Fitting a nanobody to a Capnocytophaga XRE family regulator

How does a binder cover a surface where greasy side chains lie among charged groups and exposed backbone? Nonpolar patches reward close packing, while polar groups need new partners for any water they lose. This site on an XRE family transcriptional regulator from Capnocytophaga poses both problems across strands, loops and a helix.

The target sequence is: MKLQATLYIPENEKDFHIDIYDEKAPDYQIAEIFKKGDKTIIDICNNPNDTHKELDLEEFIKVLTKSYNELNR

The starting nanobody is: EVQLVESGGGLVQPGRSLTLSCAASGFTMYYSYVGWYRQAPGKQRELVAAIYRHSITYADSVKGRFTISRDNAKNSIYLQMNSLRPEDTALYYCARVVYDDGDFEFVWGQGTQVTVSS

Predicted structure:
Amino acid sequence: MKLQATLYIPENEKDFHIDIYDEKAPDYQIAEIFKKGDKTIIDICNNPNDTHKELDLEEFIKVLTKSYNELNR
Amino acid sequence: EVQLVESGGGLVQPGRSLTLSCAASGFTMYYSYVGWYRQAPGKQRELVAAIYRHSITYADSVKGRFTISRDNAKNSIYLQMNSLRPEDTALYYCARVVYDDGDFEFVWGQGTQVTVSS
């Protein structure tokens, strides 16, 4: 699975979130990253029609690192 | 190649309306955070309105006066600006945020000037 990310501001919010999703199936969200107080939170999305997904670990580490740095810079 | 082309700027009197358009090529707008930003003389560029999938965000200063919309078939976004004020005078940019090659970066259009003056 090749990951893509989008930096955006959700409706009625003031701060950026990062949406992480499958590049080839962008309607299926993998995770959302955002700040909650002093903490950087990852909300890992449940897929009720699919019991698991395989991620490339190196790609996941890369996108998580860039997402963390983007929200904390 | 990703391109964003703005149009619709102009000189208008206070209280009037304008519609800005932004046509995109090289990406699908629905899956990108695309929006309108503005820069007045001597000020920093600021978000006006943006849309990502079903989520829409407005700056507080334009809520109730400006409306962003998207036409997925034309791969375009629009900004309907009503009740324009002199403080809305700015160079208005269409922009997309992209995660490319391990970095988040903005892609900007050339901008379209909106001037609100008597």

All structures here, and all verdicts on whether binding rises, falls or holds, are computed rather than measured. Numbering runs sequentially along each chain, with no antibody scheme. Mutations are always in the binder, whose binding loops are CDR1, CDR2 and CDR3.

In CDR3, Y99 lies against the target's Q4, A5, V63 and K66, while F106 has no lasting contact. H54 in CDR2 grazes target E11. Would the H54D, Y99W, F106I variant hurt the binder's grip?

No, predicted binding holds steady, and the starting design is kept. W99 retains the tyrosine's partners and adds target K62, while D54 and I106 stay peripheral. The larger ring seems to be tolerated.

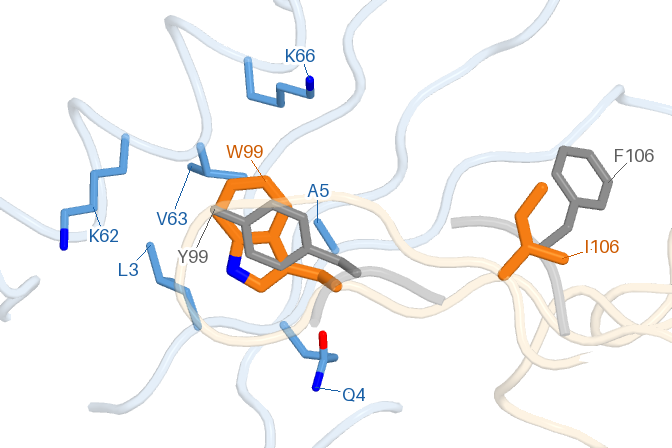
Y99W and F106I are shown with target Q4, A5, K62, V63 and K66, with old side chains gray, new ones orange and target residues blue. These views use one predicted model apiece and draw its polar contacts as dashes; some don't hold up in repeat predictions, and the text doesn't count them.

Y33 in CDR1 rests on target L7, Y8, I9 and F16 and hydrogen-bonds to the I9 backbone. Y30 and H54 only brush target D27 and E11, respectively. Claim: the Y30K, Y33G, H54A variant binds about as well as the starting design. True or false?

False; it is predicted to bind worse. No reliable pose emerges, so its contacts are unknown, but losing the well-packed Y33 ring is the likeliest cause.

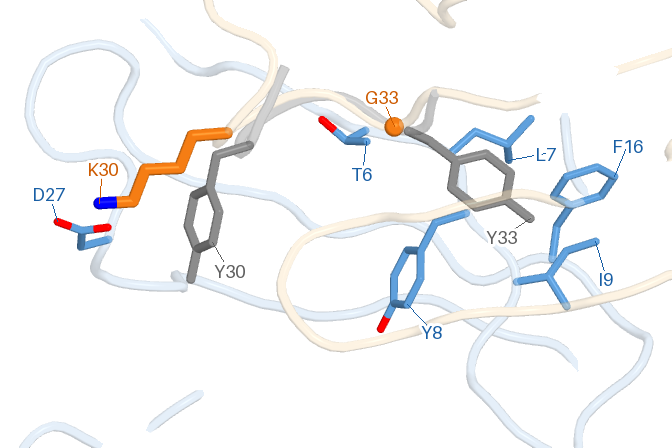
Y33G and Y30K are shown with target L7, Y8, I9, F16 and D27.

Y31 in CDR1 lies against target P26 and D27, hydrogen-bonds to D27, and uses its backbone to bond with target T6 and Y21. Were the binder to carry Y31V and Y33T, replacing this ring and the one beside target I9, how would it fare?

Likely far worse than the starting design. Its placement is uncertain, but short, branched side chains presumably cannot match either tyrosine's reach.

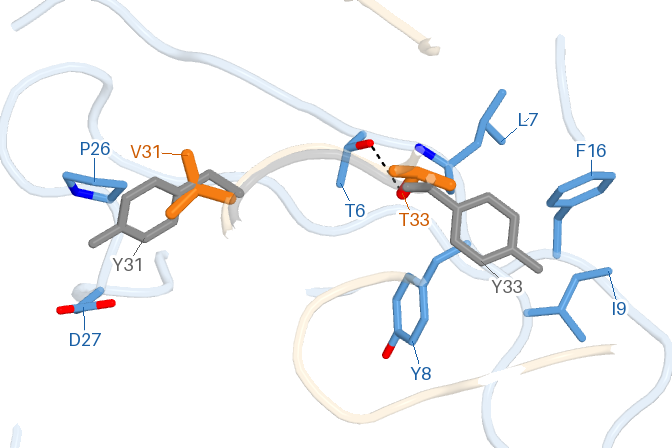
Y33T and Y31V appear with target Y8, I9, P26 and D27.

Y52 in CDR2 covers target T6, Y8 and D19, hydrogen-bonding to D19. In CDR3, D103 forms a salt bridge with target K66, and F104 nestles among target A5, L7, I18, K66 and E70. If Y52R, D103K and F104K were made, would you call the binder stronger or weaker?

Much weaker, by prediction, with no dependable pose. Lysines could repel target K66 and bring charge onto a nonpolar patch, though losing Y52 may matter too.

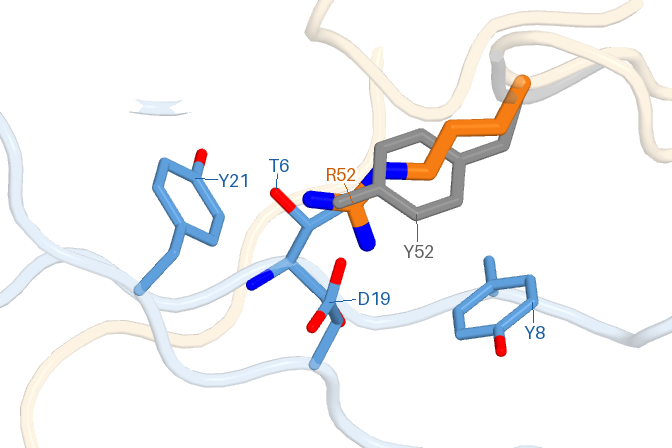
Y52R, laid onto the earlier design's pose, appears with target T6, Y8, D19 and Y21.

V97 in CDR3 touches target L7, as does F104. Would the V97F, F104I variant loosen the binder's hold?

Yes, it is expected to weaken binding. The new contacts cannot be assigned. A ring at 97 may crowd the space beside target L7, but this variant does not separate the two mutations.

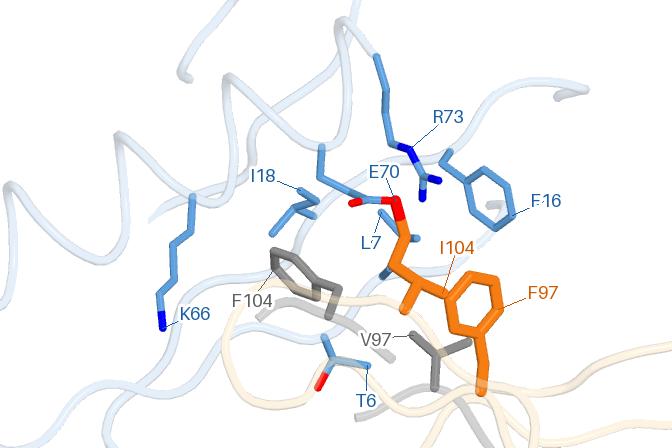
F104I and V97F are shown with target L7, F16, I18, K66 and E70.

Y30 skims target D27, Y31 hydrogen-bonds to it, and Y99 spans the target's strand at A5 and helix at K66. Claim: the Y30F, Y31W, Y99A variant and the starting design bind about equally. True or false?

False; computed binding is worse, and the pose is unresolved. Tryptophan lacks the Y31 hydroxyl and alanine offers little packing surface, so either could be responsible.

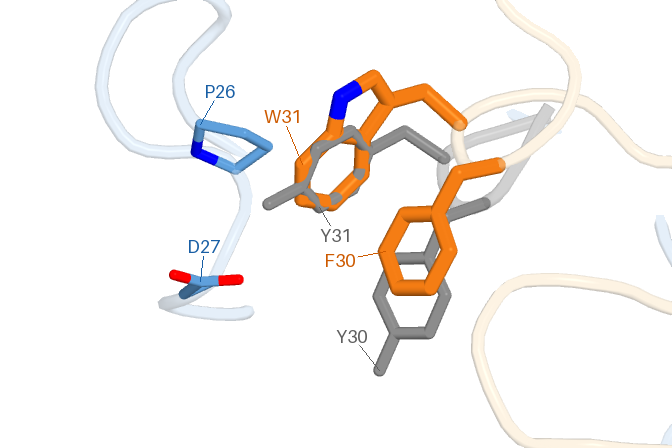
Y31W and Y30F appear beside target P26 and D27.

S55 in CDR2 hydrogen-bonds to the target backbone at E11, much as Y33 does at I9. Were the binder to carry Y33I and S55W, how would it compare with the starting design?

It would likely bind far worse. No trustworthy structure results, but both mutations remove hydroxyls suited to exposed backbone, and tryptophan may be too bulky here.

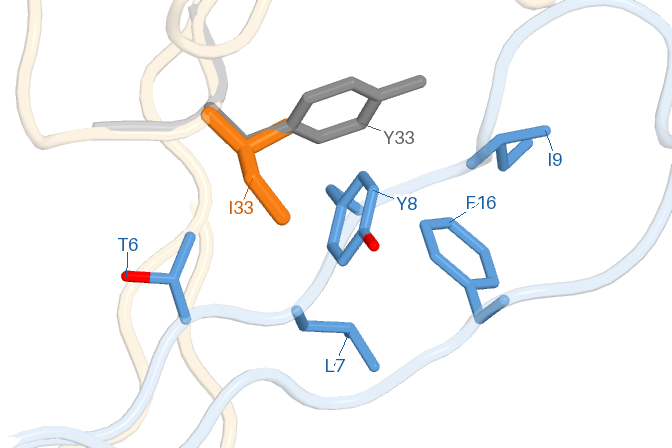
Y33I, laid onto the earlier design's pose, appears with target L7, Y8, I9 and F16.

T57 in CDR2 touches target I9 and hydrogen-bonds to the backbone of I9 and P10. Y30 sits at the rim by target D27, and Y99 against target A5 and K66. If Y30W, T57I and Y99H were made, would binding be stronger or weaker?

Weaker, in the prediction, with no clear binding geometry. Isoleucine's side chain cannot hydrogen-bond and histidine is a smaller ring, both plausible costs.

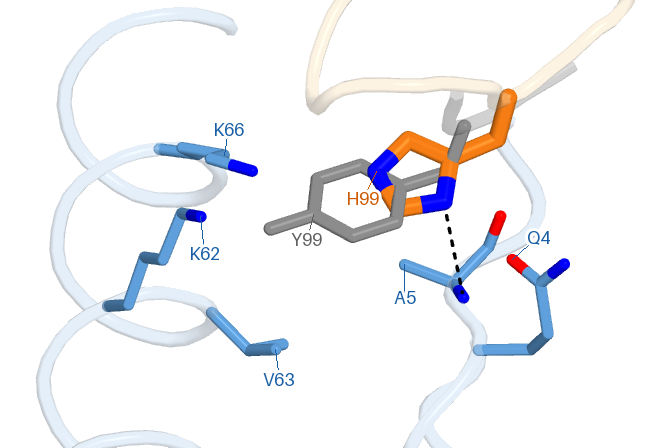
Y99H is shown with target Q4, A5, V63 and K66.

I56 in CDR2 makes only glancing contact with target E11, T57 holds the backbone of target I9 and P10, and Y99 still leans on target A5 and K66. Would the I56P, T57N, Y99W variant hurt the binder's grip?

No, it is predicted to improve it, and this becomes the best design so far. P56 settles against target E11. N57 still touches target I9 and bonds to the backbone of P10 and E13, while W99 adds target K62. Since the earlier variant containing Y99W was neutral, the CDR2 pair probably contributes: proline may stiffen the loop while asparagine reaches farther along the target backbone.

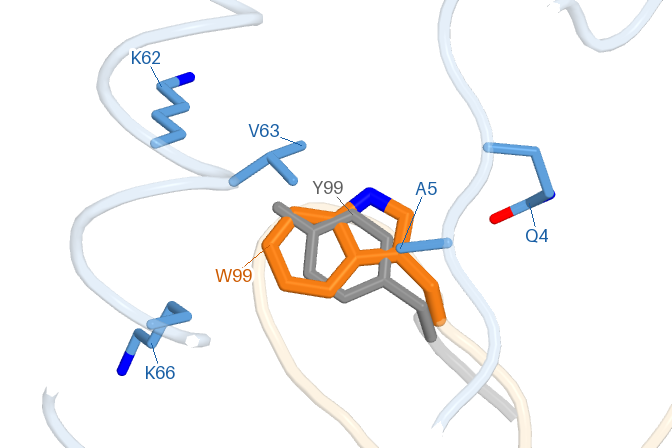
Y99W is shown with target Q4, A5, K62, V63 and K66.

In this design Y52 bonds to target D19, G102 in CDR3 grazes target K66, and F104 covers target A5, L7, I18 and E70. Claim: the Y52V, G102F, F104P variant binds about as well as the best design so far. True or false?

False; modelled binding is far worse, and no pose is convincing. Valine gives up the Y52 ring and hydroxyl, while replacing glycine and introducing proline may distort CDR3.

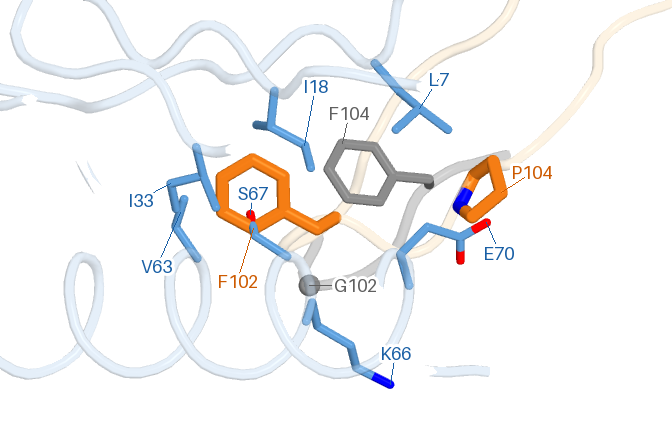
F104P and G102F, laid onto the earlier design's pose, appear with target L7, I18, K66 and E70.

V98 in CDR3 has no consistent target contact, whereas F104 occupies the patch around target L7 and I18. Were the binder to carry V98D and F104M, how would it fare against the best design so far?

Likely better, and both mutations are carried forward. M104 lies against target F16, and D98 still has no steady partner. Elsewhere, W99 gains target L7, R53 gains target Q29, and P56 forms a backbone-to-backbone hydrogen bond with target E11. Y31 loses its backbone bonds to target T6 and Y21, and Y33 leaves target L7. Flexible methionine may let the interface reseat, though neither mutation can be credited alone.

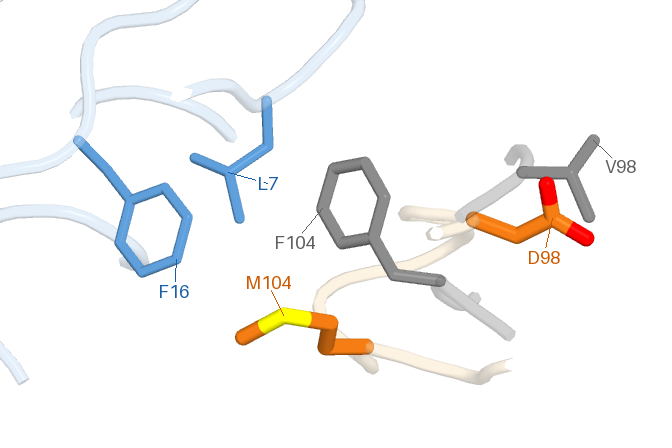
F104M and V98D appear with target L7 and F16, with the old binder laid onto the new pose.

R53 in CDR2 forms salt bridges with target D19 and D27, bonds to the P26 backbone and touches Q29. S55 and N57 hydrogen-bond to the target loop around E11. If R53M, S55K and N57I were made, would you call the result stronger or weaker?

Far weaker, as computed. The variant cannot be placed reliably, but it presumably forfeits both charge pairing and backbone hydrogen bonds.

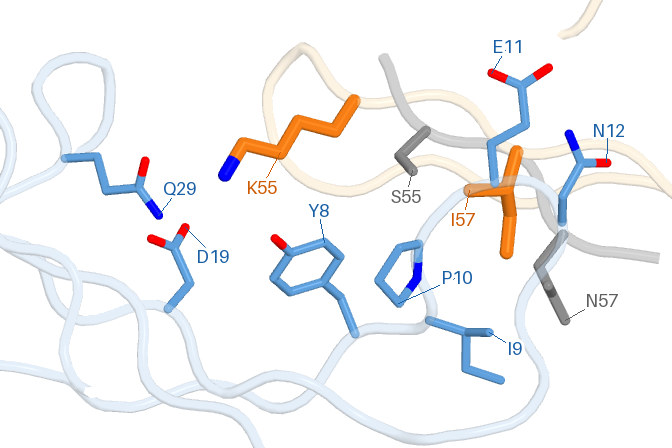
N57I and S55K are shown with target I9, P10, E11 and N12.

Y31 still rests on target P26 and D27 and hydrogen-bonds to D27, while N57 bonds to the backbone of target P10 and E13. Would the Y31V, N57V variant hurt binding?

Yes, predicted binding falls sharply. The pose is uncertain, but valine offers no side-chain hydrogen bond at either position, a likely explanation.

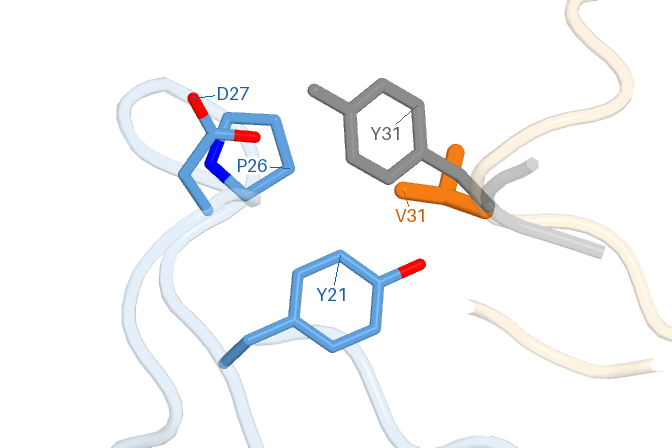
Y31V appears with target Y21, P26 and D27.

H54 now has no lasting target contact, and M104 touches target F16. Claim: the H54D, M104I variant and the best design so far bind about equally. True or false?

False; the variant is predicted to bind better and becomes the best design so far. I104 contacts both L7 and F16 of the target, and the binder's G102 backbone gains a hydrogen bond to target R73. D54 has no steady contact, so the isoleucine's fit is the likelier cause, though it is not isolated. That also suggests the V97F, F104I variant suffered from F97 or from its different surroundings.

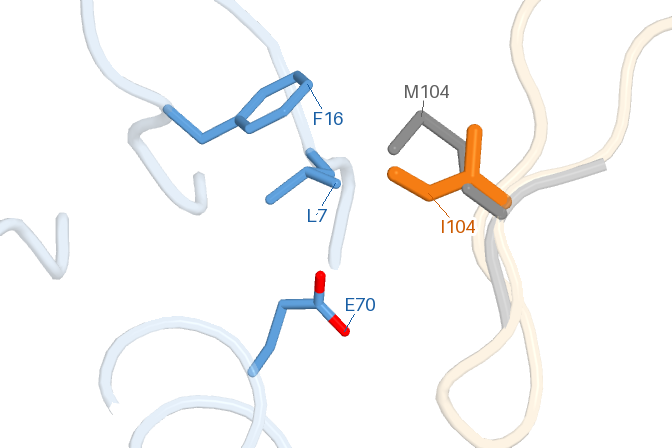
M104I is shown with target L7, F16 and E70.

Y33 now lies on target Y8 and I9, keeping its bond to the I9 backbone, and Y31 remains on target P26 and D27. Were the binder to carry Y31G and Y33L, how would it fare?

Likely far worse than the best design so far, with no settled pose. Glycine removes a side chain altogether, and leucine's nonpolar bulk probably cannot replace a ring and hydroxyl.

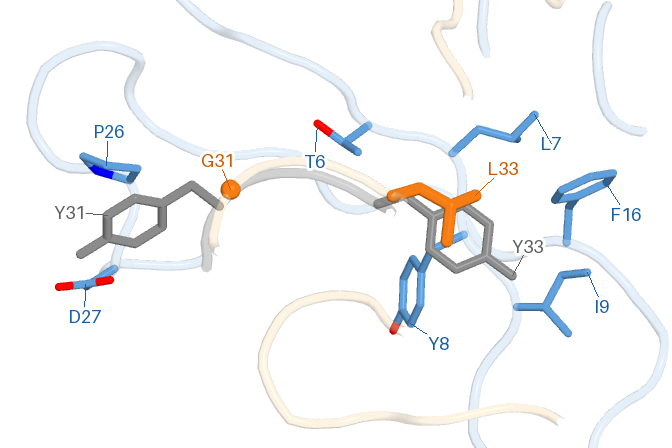
Y33L and Y31G appear with target Y8, I9, P26 and D27.

P56 sits against target E11 and shares a backbone hydrogen bond with it, while Y33 holds nearby target I9. If Y33I and P56M were made, would the binder be stronger or weaker?

Much weaker, according to the prediction. Its contacts are unresolved. Methionine may loosen CDR2, but losing Y33 is a recurring suspect, since every variant lacking it fares worse.

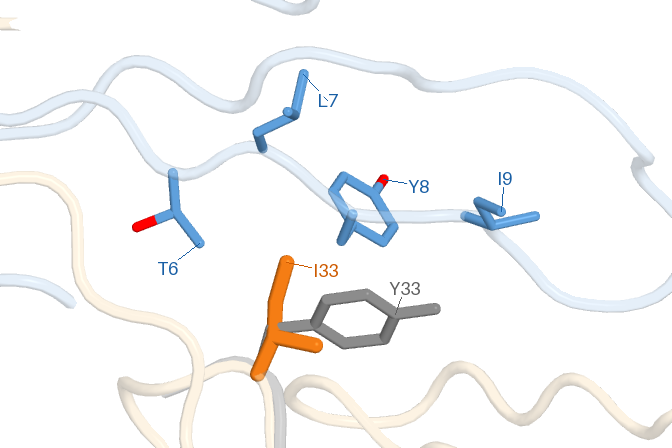
Y33I, laid onto the earlier design's pose, is shown with target T6, L7, Y8 and I9.

W99 now lies among target A5, L7, I18, K66 and E70 and hydrogen-bonds to E70. R53 still pairs with target D19 and D27. Would the R53M, W99Y variant hurt the binder's grip?

Yes, it is expected to weaken binding greatly, and is not kept. M53 merely skims target D19, P26 and D27. Y99 loses target L7 and I18 and shifts its hydrogen bond to the K66 backbone, while I104 gains target E70. The lost salt bridges probably matter most, though the smaller ring may contribute.

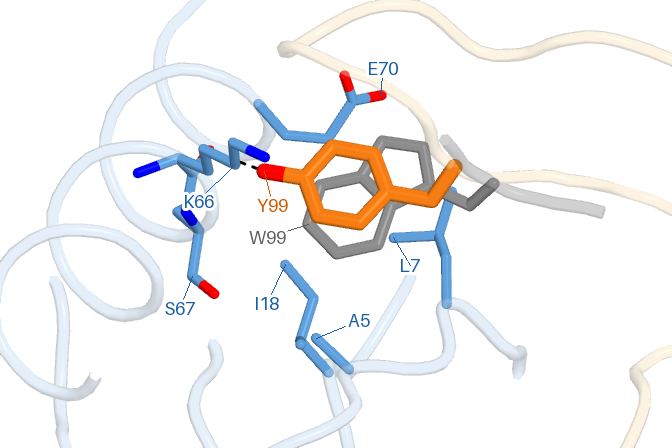
W99Y is shown with target A5, L7, I18, K66 and E70.

The best design overall carries H54D, I56P, T57N, V98D, Y99W and F104I. It is predicted to bind far better than the starting design, with a confidently modelled interface.

Its sequence is: EVQLVESGGGLVQPGRSLTLSCAASGFTMYYSYVGWYRQAPGKQRELVAAIYRDSPNYADSVKGRFTISRDNAKNSIYLQMNSLRPEDTALYYCARVDWDDGDIEFVWGQGTQVTVSS

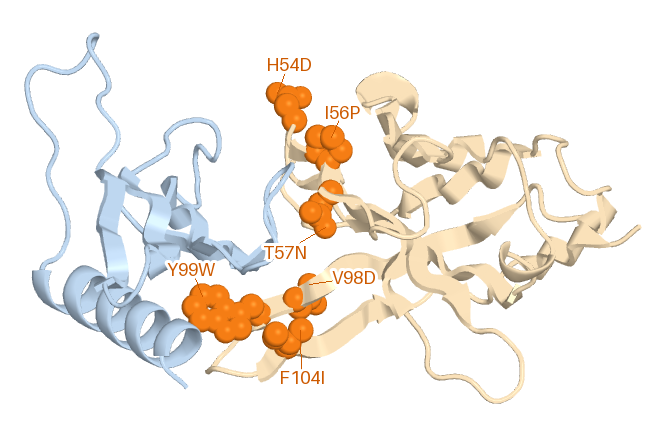
The whole final complex shows the target in pale blue and the binder in pale orange, with side chains that differ from the start as orange spheres.

The predictions favor a binder that combines aromatic packing with hydrogen bonds: Y31 at target P26 and D27, Y33 at target Y8 and I9, and Y52 at target T6, Y8 and D19. They favor arginine at 53 to pair with target D19 and D27. Along the target loop from I9 to E13, they favor small polar side chains at 55 and 57 around a proline at 56. Framework D60, never varied, adds a salt bridge to target K14. In CDR3, the preferred pairing is tryptophan at 99, spanning the target's strands and helix, with isoleucine at 104 against target L7 and F16.

They disfavor replacing those tyrosines, removing the charge at 53, placing large residues at 55 or purely nonpolar ones at 57, and putting lysine or proline at 104. Because every variant combines mutations, each preference is an inference, best supported where it recurs, as at Y31 and Y33.